# Reshaping a Nanobody Paratope, One Swap at a Time

## The starting design and how it sits

The target is a secreted protein from Gammaproteobacteria, and the sequence shown may be only one domain of it. The binder is a nanobody, a single antibody domain that reaches its target mainly through three loops, CDR1, CDR2 and CDR3. All the structures and outcomes here were computed, not measured, so every statement about binding is a prediction.

Target sequence: MTAGGIPFTGNGARLSPGRALLCGLALLLCGGEALARQLPSDMLVGFVASAQYPVITLKKPKQSLLRSVLTLGLGKKTVSYSVAPSVRIRTAQNLFIVYGRMPQLKGSFVGLKSDNNGQVKQIWELTEKEALDYVRRPDARFPQ

Starting binder sequence: EVQLVESGGGLVQAGGSLRLSCVASGIIDDDSALAWYRQPPGNERDWVATIWPRKEMYADSVKGRFTVSRDNAKNTLYLQMNSLEPEDTATYYCWDAENDIWGQGTLVTVSS

Co-folded model of the target and the binder:
Amino acid sequence: MTAGGIPFTGNGARLSPGRALLCGLALLLCGGEALARQLPSDMLVGFVASAQYPVITLKKPKQSLLRSVLTLGLGKKTVSYSVAPSVRIRTAQNLFIVYGRMPQLKGSFVGLKSDNNGQVKQIWELTEKEALDYVRRPDARFPQ
Amino acid sequence: EVQLVESGGGLVQAGGSLRLSCVASGIIDDDSALAWYRQPPGNERDWVATIWPRKEMYADSVKGRFTVSRDNAKNTLYLQMNSLEPEDTATYYCWDAENDIWGQGTLVTVSS
């Protein structure tokens, strides 16, 4: 007896490898604009040097190079932030992951939102395009 | 380049104390966290304690018993462990958040 919707060929939200590729190509042809998500205002934007719950560490950009994503990852110095146990983490594919998976954020651009106690409550893994666009926003903040 | 070397592990009876050291061979930035993690036998690595320049945080299981500290002149991170319990048996690792570097670990065994 096998349960309907076999784990790797299920009839739910899962697609076959060939169909997944086709759906992926259609999304690429739409140019991401059809899938653009709204990002929170006033995020702290930076490049992840390391991430191990309850710590996320971002590179400090040089002040003369703010507003350039090209230099976010070139700083030598870093700053570490504490992460709340209730943190919500969204990947670049707009999926939620648990904080035990934070190490996968290393080497990505992220936006952070903190609570009133200074603990990070939201982490948004940014695509390269999102990071490029966000750093030019007047409400973007950067690691100091 | 930074390297981390832990020391101070060993066998201790329940109720005892140990002090772990983690010596860094390079410069560690004051704004970055340094931390202790532990891996009990057969289990995943768990967070223990983190220190920043003006802030320390502890896992609930060690609060009141463990104290993290650093000596910037010696580039050394410490973990003072008091009132040890058999459940504290683990390999203890230090971690440098700035460079994302781990030490090789030091084994702590707490006998009942």

Residues are numbered sequentially along each chain. The modelled site on the target combines strand residues, including S50, Q52, V55 and T78 to S82, with loop residues that include the lysines K60 and K106. It is therefore partly greasy, rich in small hydroxyl side chains, and edged with positive charge.

In the starting pose, the binder's CDR1 placed D31 in a salt bridge with target K60, while the backbone of A33 hydrogen-bonded to S80. In CDR2, W52 lay over V55, S80 and S82, and K55 hydrogen-bonded to S82. In CDR3, W95 covered S50, Q52 and V55, the backbone of A97 bonded to S50, E98 rested on T78, and D100 formed a salt bridge with K106. Framework residues Y37, W47 and W102 added contacts around Q52 to P54.

## Round 1: K55->Q

With K55->Q in CDR2, the binder was predicted to bind the target more strongly, and it became the baseline. K55 had hydrogen-bonded to the target's S82; Q55 kept no lasting contact. The gain therefore did not come from a new bond at this position. One inference is that a full positive charge facing a neutral serine had earned little.

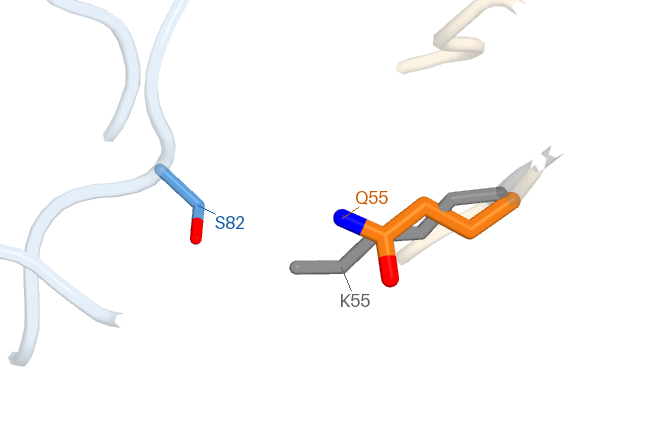
Close-up of K55->Q, with the old side chain in gray, the new one in orange and the target's S82 in blue. In every panel, a dashed line is a polar contact in that particular model; the text follows the consensus of the predictions, so the two can differ.

## Round 2: W52->F

With W52->F in place, also in CDR2, the target was predicted to be engaged better than by the baseline, so the swap was carried forward. W52 had packed against V55, S80 and S82. F52 kept all three and added Y81, while the binder's M57 settled on S82. Phenylalanine is smaller but still aromatic, which probably let it suit this mixed surface of valine, serine and tyrosine.

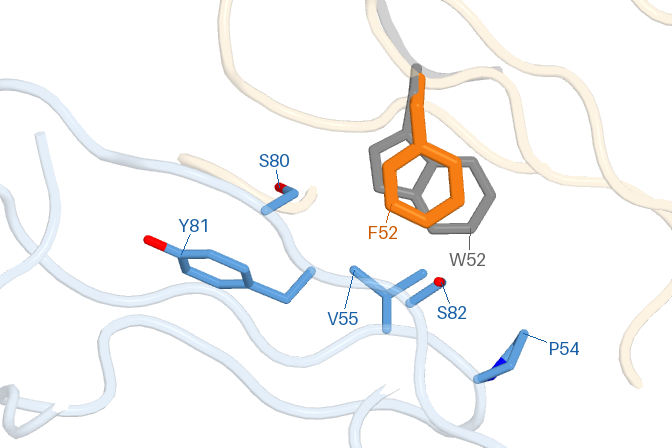
Close-up of W52->F beside target residues P54, V55, S80, Y81 and S82.

## Round 3: D29->Y

Introducing D29->Y into CDR1 left the predicted affinity about unchanged, and the baseline stayed as it was. D29 had made only slight contact with K77 and T78, whereas Y29 lay firmly against K77. Elsewhere, the binder's E98 gained hydrogen bonds to T78 as S32 lost its own. The added contact and the exchange of bonds around T78 may simply have balanced out.

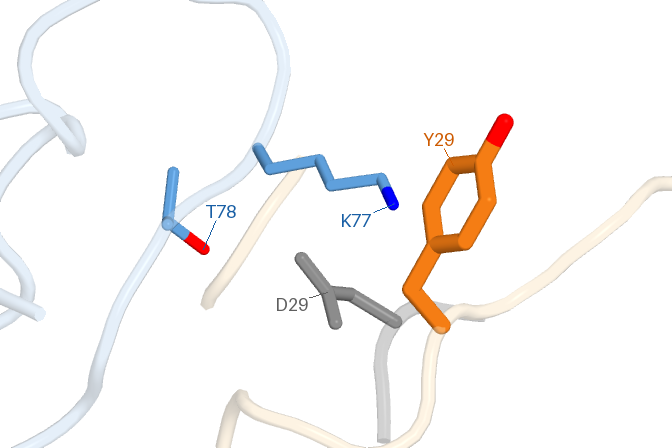
Close-up of D29->Y near target residues K77 and T78.

## Round 4: D31->P

D31->P, in CDR1, yielded a binder computed to grip the target about as firmly as the baseline, which was retained. D31 had touched K60 and V79, paired its charge with K60 and shared a backbone-to-backbone hydrogen bond with S80. P31 held none of this. A33 also lost its contacts with V55 and S80, and F52 its contact with V55, while S32 gained packing on V79 and S80 and E98 a bond to T78. Those gains may have offset the losses, though the contacts alone do not settle it.

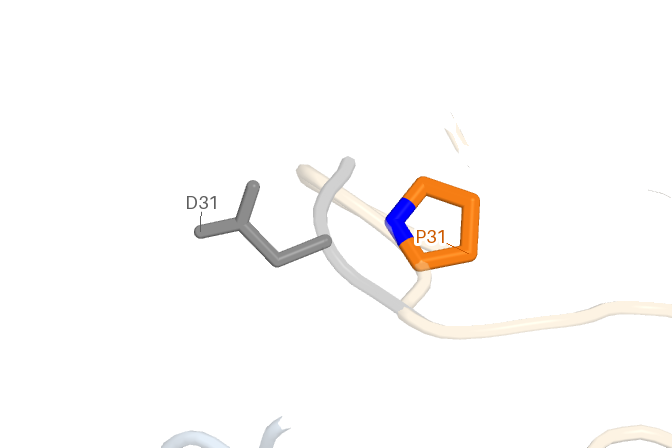
Close-up of D31->P, with the old binder laid onto the new pose and no target residue close enough to be drawn.

## Round 5: D100->K

Set against the baseline, D100->K in CDR3 was predicted to be far worse, and it was dropped. D100 had packed on S50 and K106 and formed a salt bridge with K106. The model could not place K100 reliably on the target. The likely reason is charge: lysine facing lysine replaces attraction with repulsion.

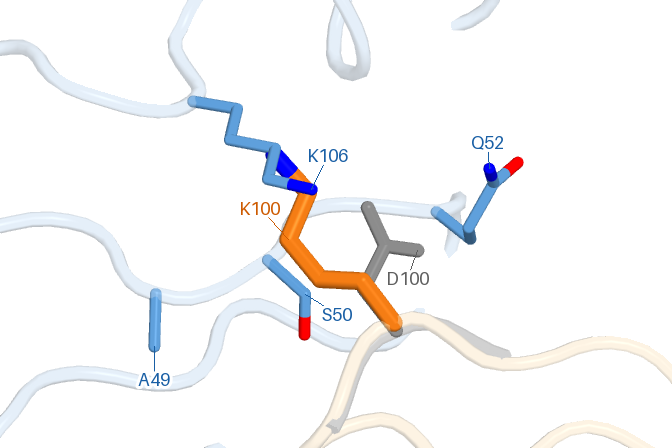
Close-up of D100->K, laid onto the earlier design's pose, with target residues A49, S50, Q52 and K106.

## Round 6: D100->T

The D100->T variant's predicted binding fell far below the baseline's, so D100 remained. The contacts at stake were the same, packing on S50 and K106 and the salt bridge with K106, and again no trustworthy placement emerged. Threonine is polar but uncharged, so it cannot replace the ionic partnership with K106, which probably matters here.

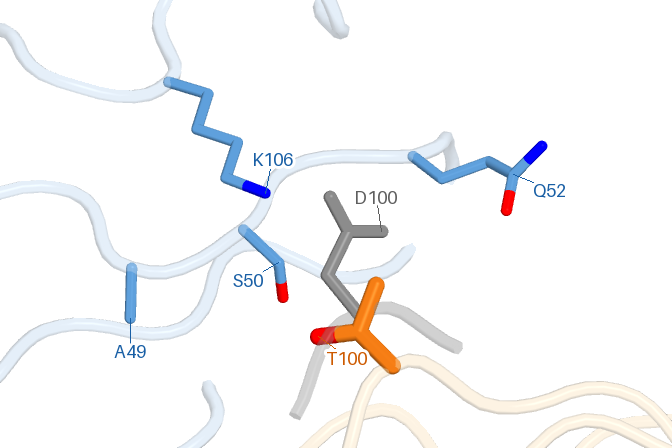
Close-up of D100->T with target residues A49, S50, Q52 and K106.

## Round 7: M57->H

With M57->H, at the far side of CDR2, the binder was predicted to bind about as strongly as before, and the baseline did not change. M57 had packed on S82; H57 hydrogen-bonded to it instead. A33 and F52 both lost their packing on V55. A polar contact in place of a greasy one may have been a roughly even trade at this serine.

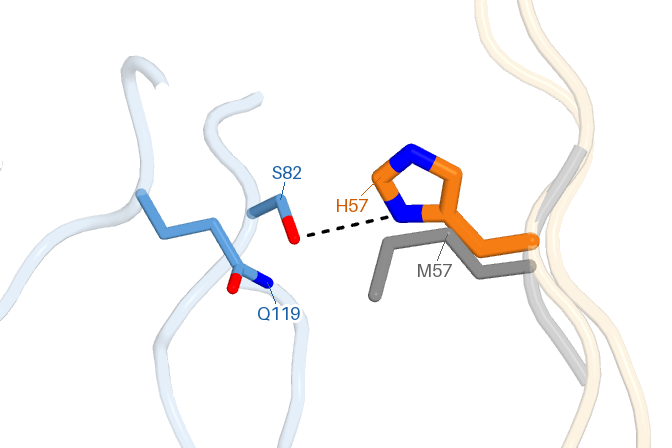
Close-up of M57->H with target residues S82 and Q119.

## Round 8: W95->V

With W95->V in CDR3, the target was predicted to be engaged far worse than by the baseline, and the tryptophan was kept. W95 had spread over S50, Q52 and V55. V95 could not be positioned with any confidence. Valine is greasy too, but much smaller and without an aromatic ring, so it probably covers too little of this patch.

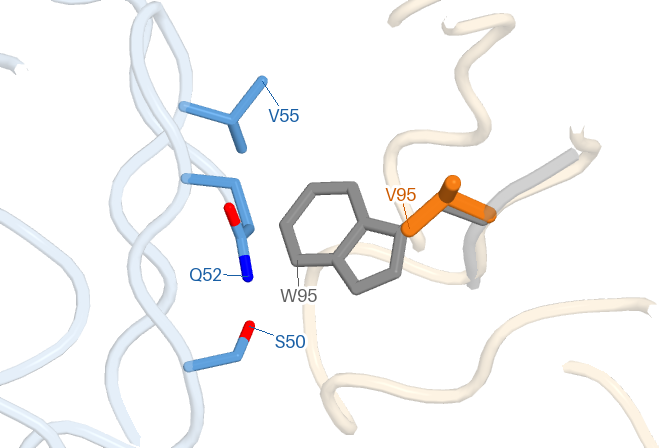
Close-up of W95->V, laid onto the earlier design's pose, with target residues S50, Q52 and V55.

## Round 9: D31->G

Introducing D31->G into CDR1 left the predicted affinity about the same, and the baseline stood. The packing on K60 and V79, the salt bridge with K60 and the backbone bond to S80 gave way to faint contact with T78 and S80. Glycine has no side chain to replace them. The salt bridge may add little overall, since both charges must give up water to form it.

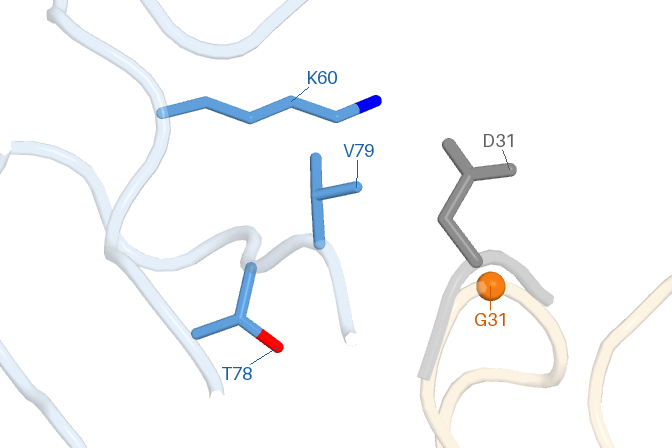
Close-up of D31->G with target residues K60, T78 and V79.

## Round 10: W95->E/E98->K

W95->E/E98->K, both in CDR3, yielded a binder computed to grip the target far less firmly, and neither swap was kept. W95 had covered S50, Q52 and V55, and E98 had packed on T78; neither replacement found a dependable position. A charged glutamate is a poor stand-in for a broad aromatic beside V55, but the pair was tested together, so the blame cannot be divided.

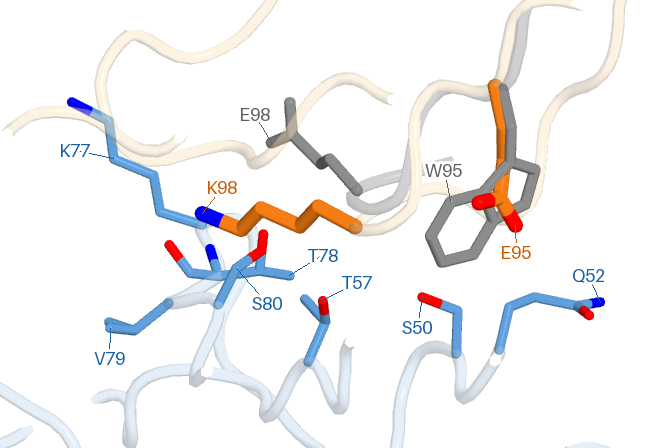
Close-up of W95->E/E98->K, laid onto the earlier design's pose, with target residues S50, Q52, T57, K77, T78, V79 and S80.

## Round 11: D31->N/S32->F

Compared with the baseline, D31->N/S32->F in CDR1 was predicted to be far worse, and it was set aside. N31 kept only weak contact with K60, T78, V79 and S80. F32 merely brushed T78 and S80, where S32 had hydrogen-bonded to T78. A bulky, greasy ring may fit poorly beside these small hydroxyl residues, though this round alone cannot separate the two swaps.

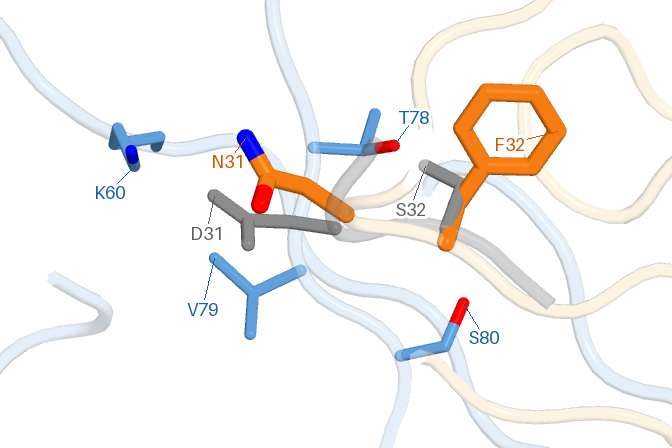
Close-up of D31->N/S32->F with target residues K60, T78, V79 and S80.

## Round 12: A97->G/D100->L

The predicted binding of the A97->G/D100->L variant, changed twice in CDR3, was far weaker than the baseline's, and the baseline held. A97 had bonded to S50 through its backbone, and D100 had paired with K106. Neither new residue was placed convincingly. Leucine carries no charge to offer K106, a probable contributor, but the effect of G97 is not isolated.

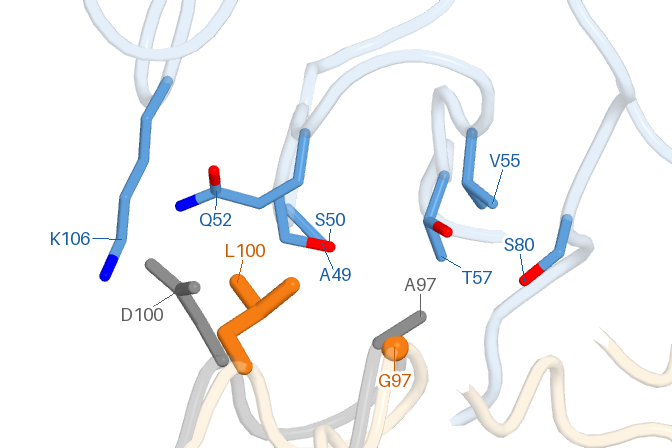
Close-up of A97->G/D100->L, laid onto the earlier design's pose, with target residues A49, S50, Q52, V55, T57, S80 and K106.

## Round 13: W95->L/D100->H

With W95->L/D100->H in CDR3, the binder was predicted to bind far less strongly, and both original residues were retained. The swaps removed the aromatic cover over S50, Q52 and V55 together with the acid facing K106, and the model gave no secure position for either replacement. Leucine lacks the ring and histidine the negative charge; either loss, or both, could be responsible.

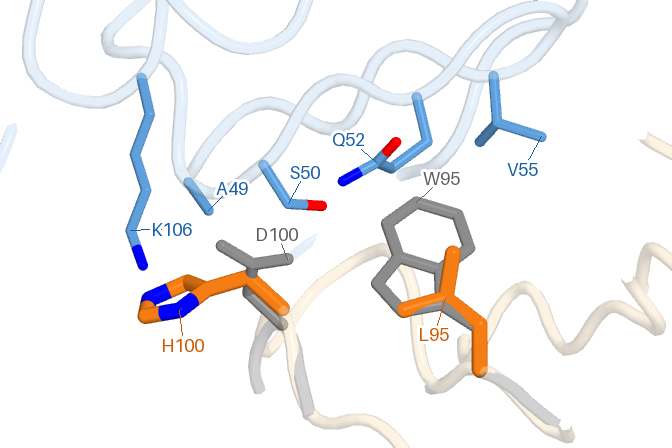
Close-up of W95->L/D100->H, laid onto the earlier design's pose, with target residues A49, S50, Q52, V55 and K106.

## Round 14: A33->V

With A33->V in CDR1, the target was predicted to be engaged about as well as by the baseline, which stayed in place. A33 had packed on V55 and bonded to S80 through its backbone; V33 packed on S80 instead. Nearby, D31 left K60 and S80 for K76, and E98 formed a salt bridge with K76. One lysine contact seems to have substituted for another.

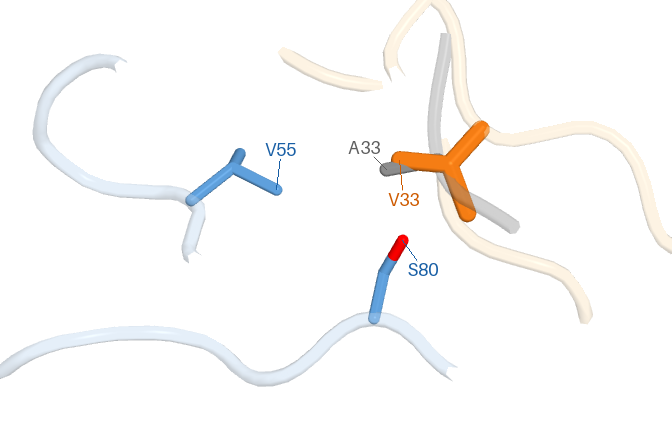
Close-up of A33->V with target residues V55 and S80.

## Round 15: D31->N

Introducing D31->N alone left the predicted affinity about unchanged, and D31 stayed in the baseline. N31 lost the salt bridge with K60 and kept only light contact with T78, V79 and S80. Asparagine is close in size but uncharged, so the charge itself again seems to count for little. The result also suggests that S32->F, alone or in combination, drove the large loss when the two were paired.

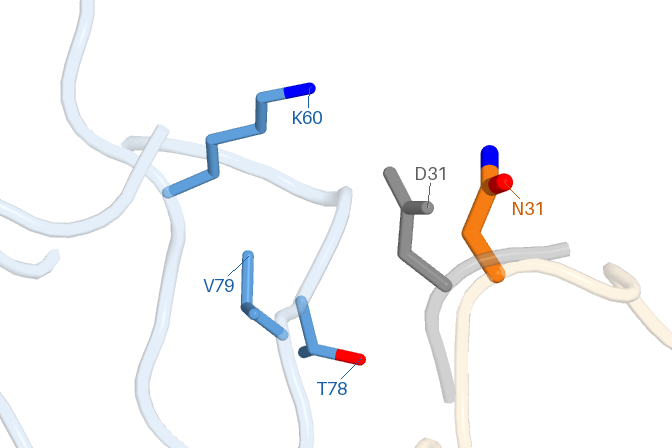
Close-up of D31->N with target residues K60, T78 and V79.

## Round 16: D31->E/M57->V

D31->E/M57->V, spanning CDR1 and CDR2, yielded a binder computed to grip the target less firmly, so the baseline went forward unaltered. E31 kept the negative charge but only grazed K60, T78, V79, S80 and Q144. V57 lost the contact with S82, and S32 its bond to T78. Valine's shorter side chain may reach less well than methionine's, but the two swaps were not separated.

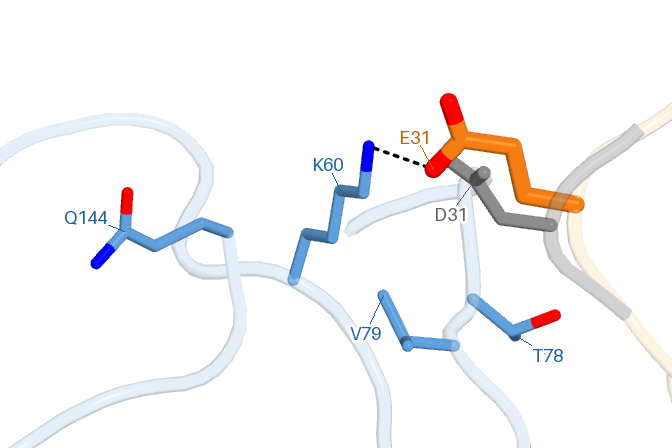
Close-up of D31->E with target residues K60, T78, V79 and Q144.

## Round 17: A97->S/E98->A

Against the baseline, A97->S/E98->A in CDR3 was predicted to be better, and it became the new baseline. S97 kept the backbone bond to S50, added hydrogen bonds to T57 and S80, and packed on T57. A98 made only slight contact with A49, T57 and T78, where E98 had packed on T78. D29 now packed on T78 and bonded to it, while F52 lost V55. Serine's small hydroxyl plausibly suits these polar neighbors, but the swaps came together and share the credit.

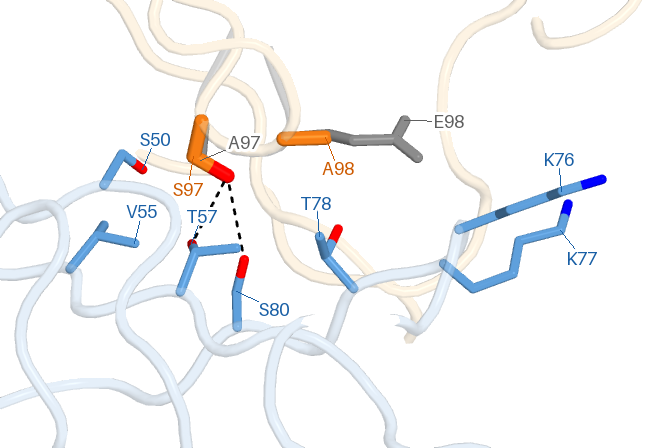
Close-up of A97->S/E98->A with target residues S50, V55, T57, K76, K77, T78 and S80.

## The final design

The best design carries K55->Q, W52->F and A97->S/E98->A, and was predicted to bind far better than the starting one.

Final binder sequence: EVQLVESGGGLVQAGGSLRLSCVASGIIDDDSALAWYRQPPGNERDWVATIFPRQEMYADSVKGRFTVSRDNAKNTLYLQMNSLEPEDTATYYCWDSANDIWGQGTLVTVSS

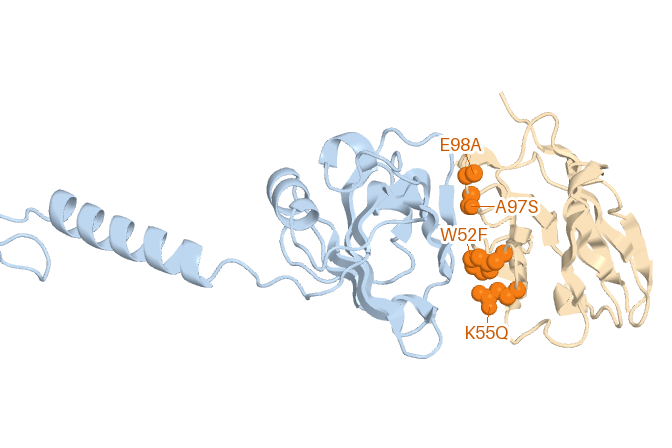
The whole final complex, with the target in pale blue, the binder in pale orange and the side chains that differ from the start as orange spheres.

## What this target wants from a binder

The predictions favor two anchors in CDR3. Position 100 wants aspartate, facing the target's K106: lysine and threonine each cost a great deal on their own, and leucine and histidine appeared only in pairs that failed badly. Position 95 wants a broad aromatic, tryptophan, over S50, Q52 and V55. Valine alone was far worse, and glutamate and leucine fared no better in their pairs.

Around these anchors, the predictions favor modest, well-matched side chains. Phenylalanine at 52 suits the patch from S80 to S82, and uncharged glutamine at 55 is preferred to lysine. Serine at 97 with alanine at 98 helped as a pair, with serine making the new polar contacts.

CDR1 is more forgiving. Position 31 tolerated proline, glycine and asparagine despite the lost salt bridge with K60, so that bridge looks dispensable; glutamate was tried only alongside M57->V, in a pair that did worse. Tyrosine at 29, valine at 33 and histidine at 57 changed little. Phenylalanine at 32 is best avoided, since D31->N was harmless without it.

The framework contacts from Y37, W47 and W102, and that of T50 in CDR2, were never varied, so their importance remains untested. Above all, the predictions advise against removing the acid at 100 or the large aromatic at 95.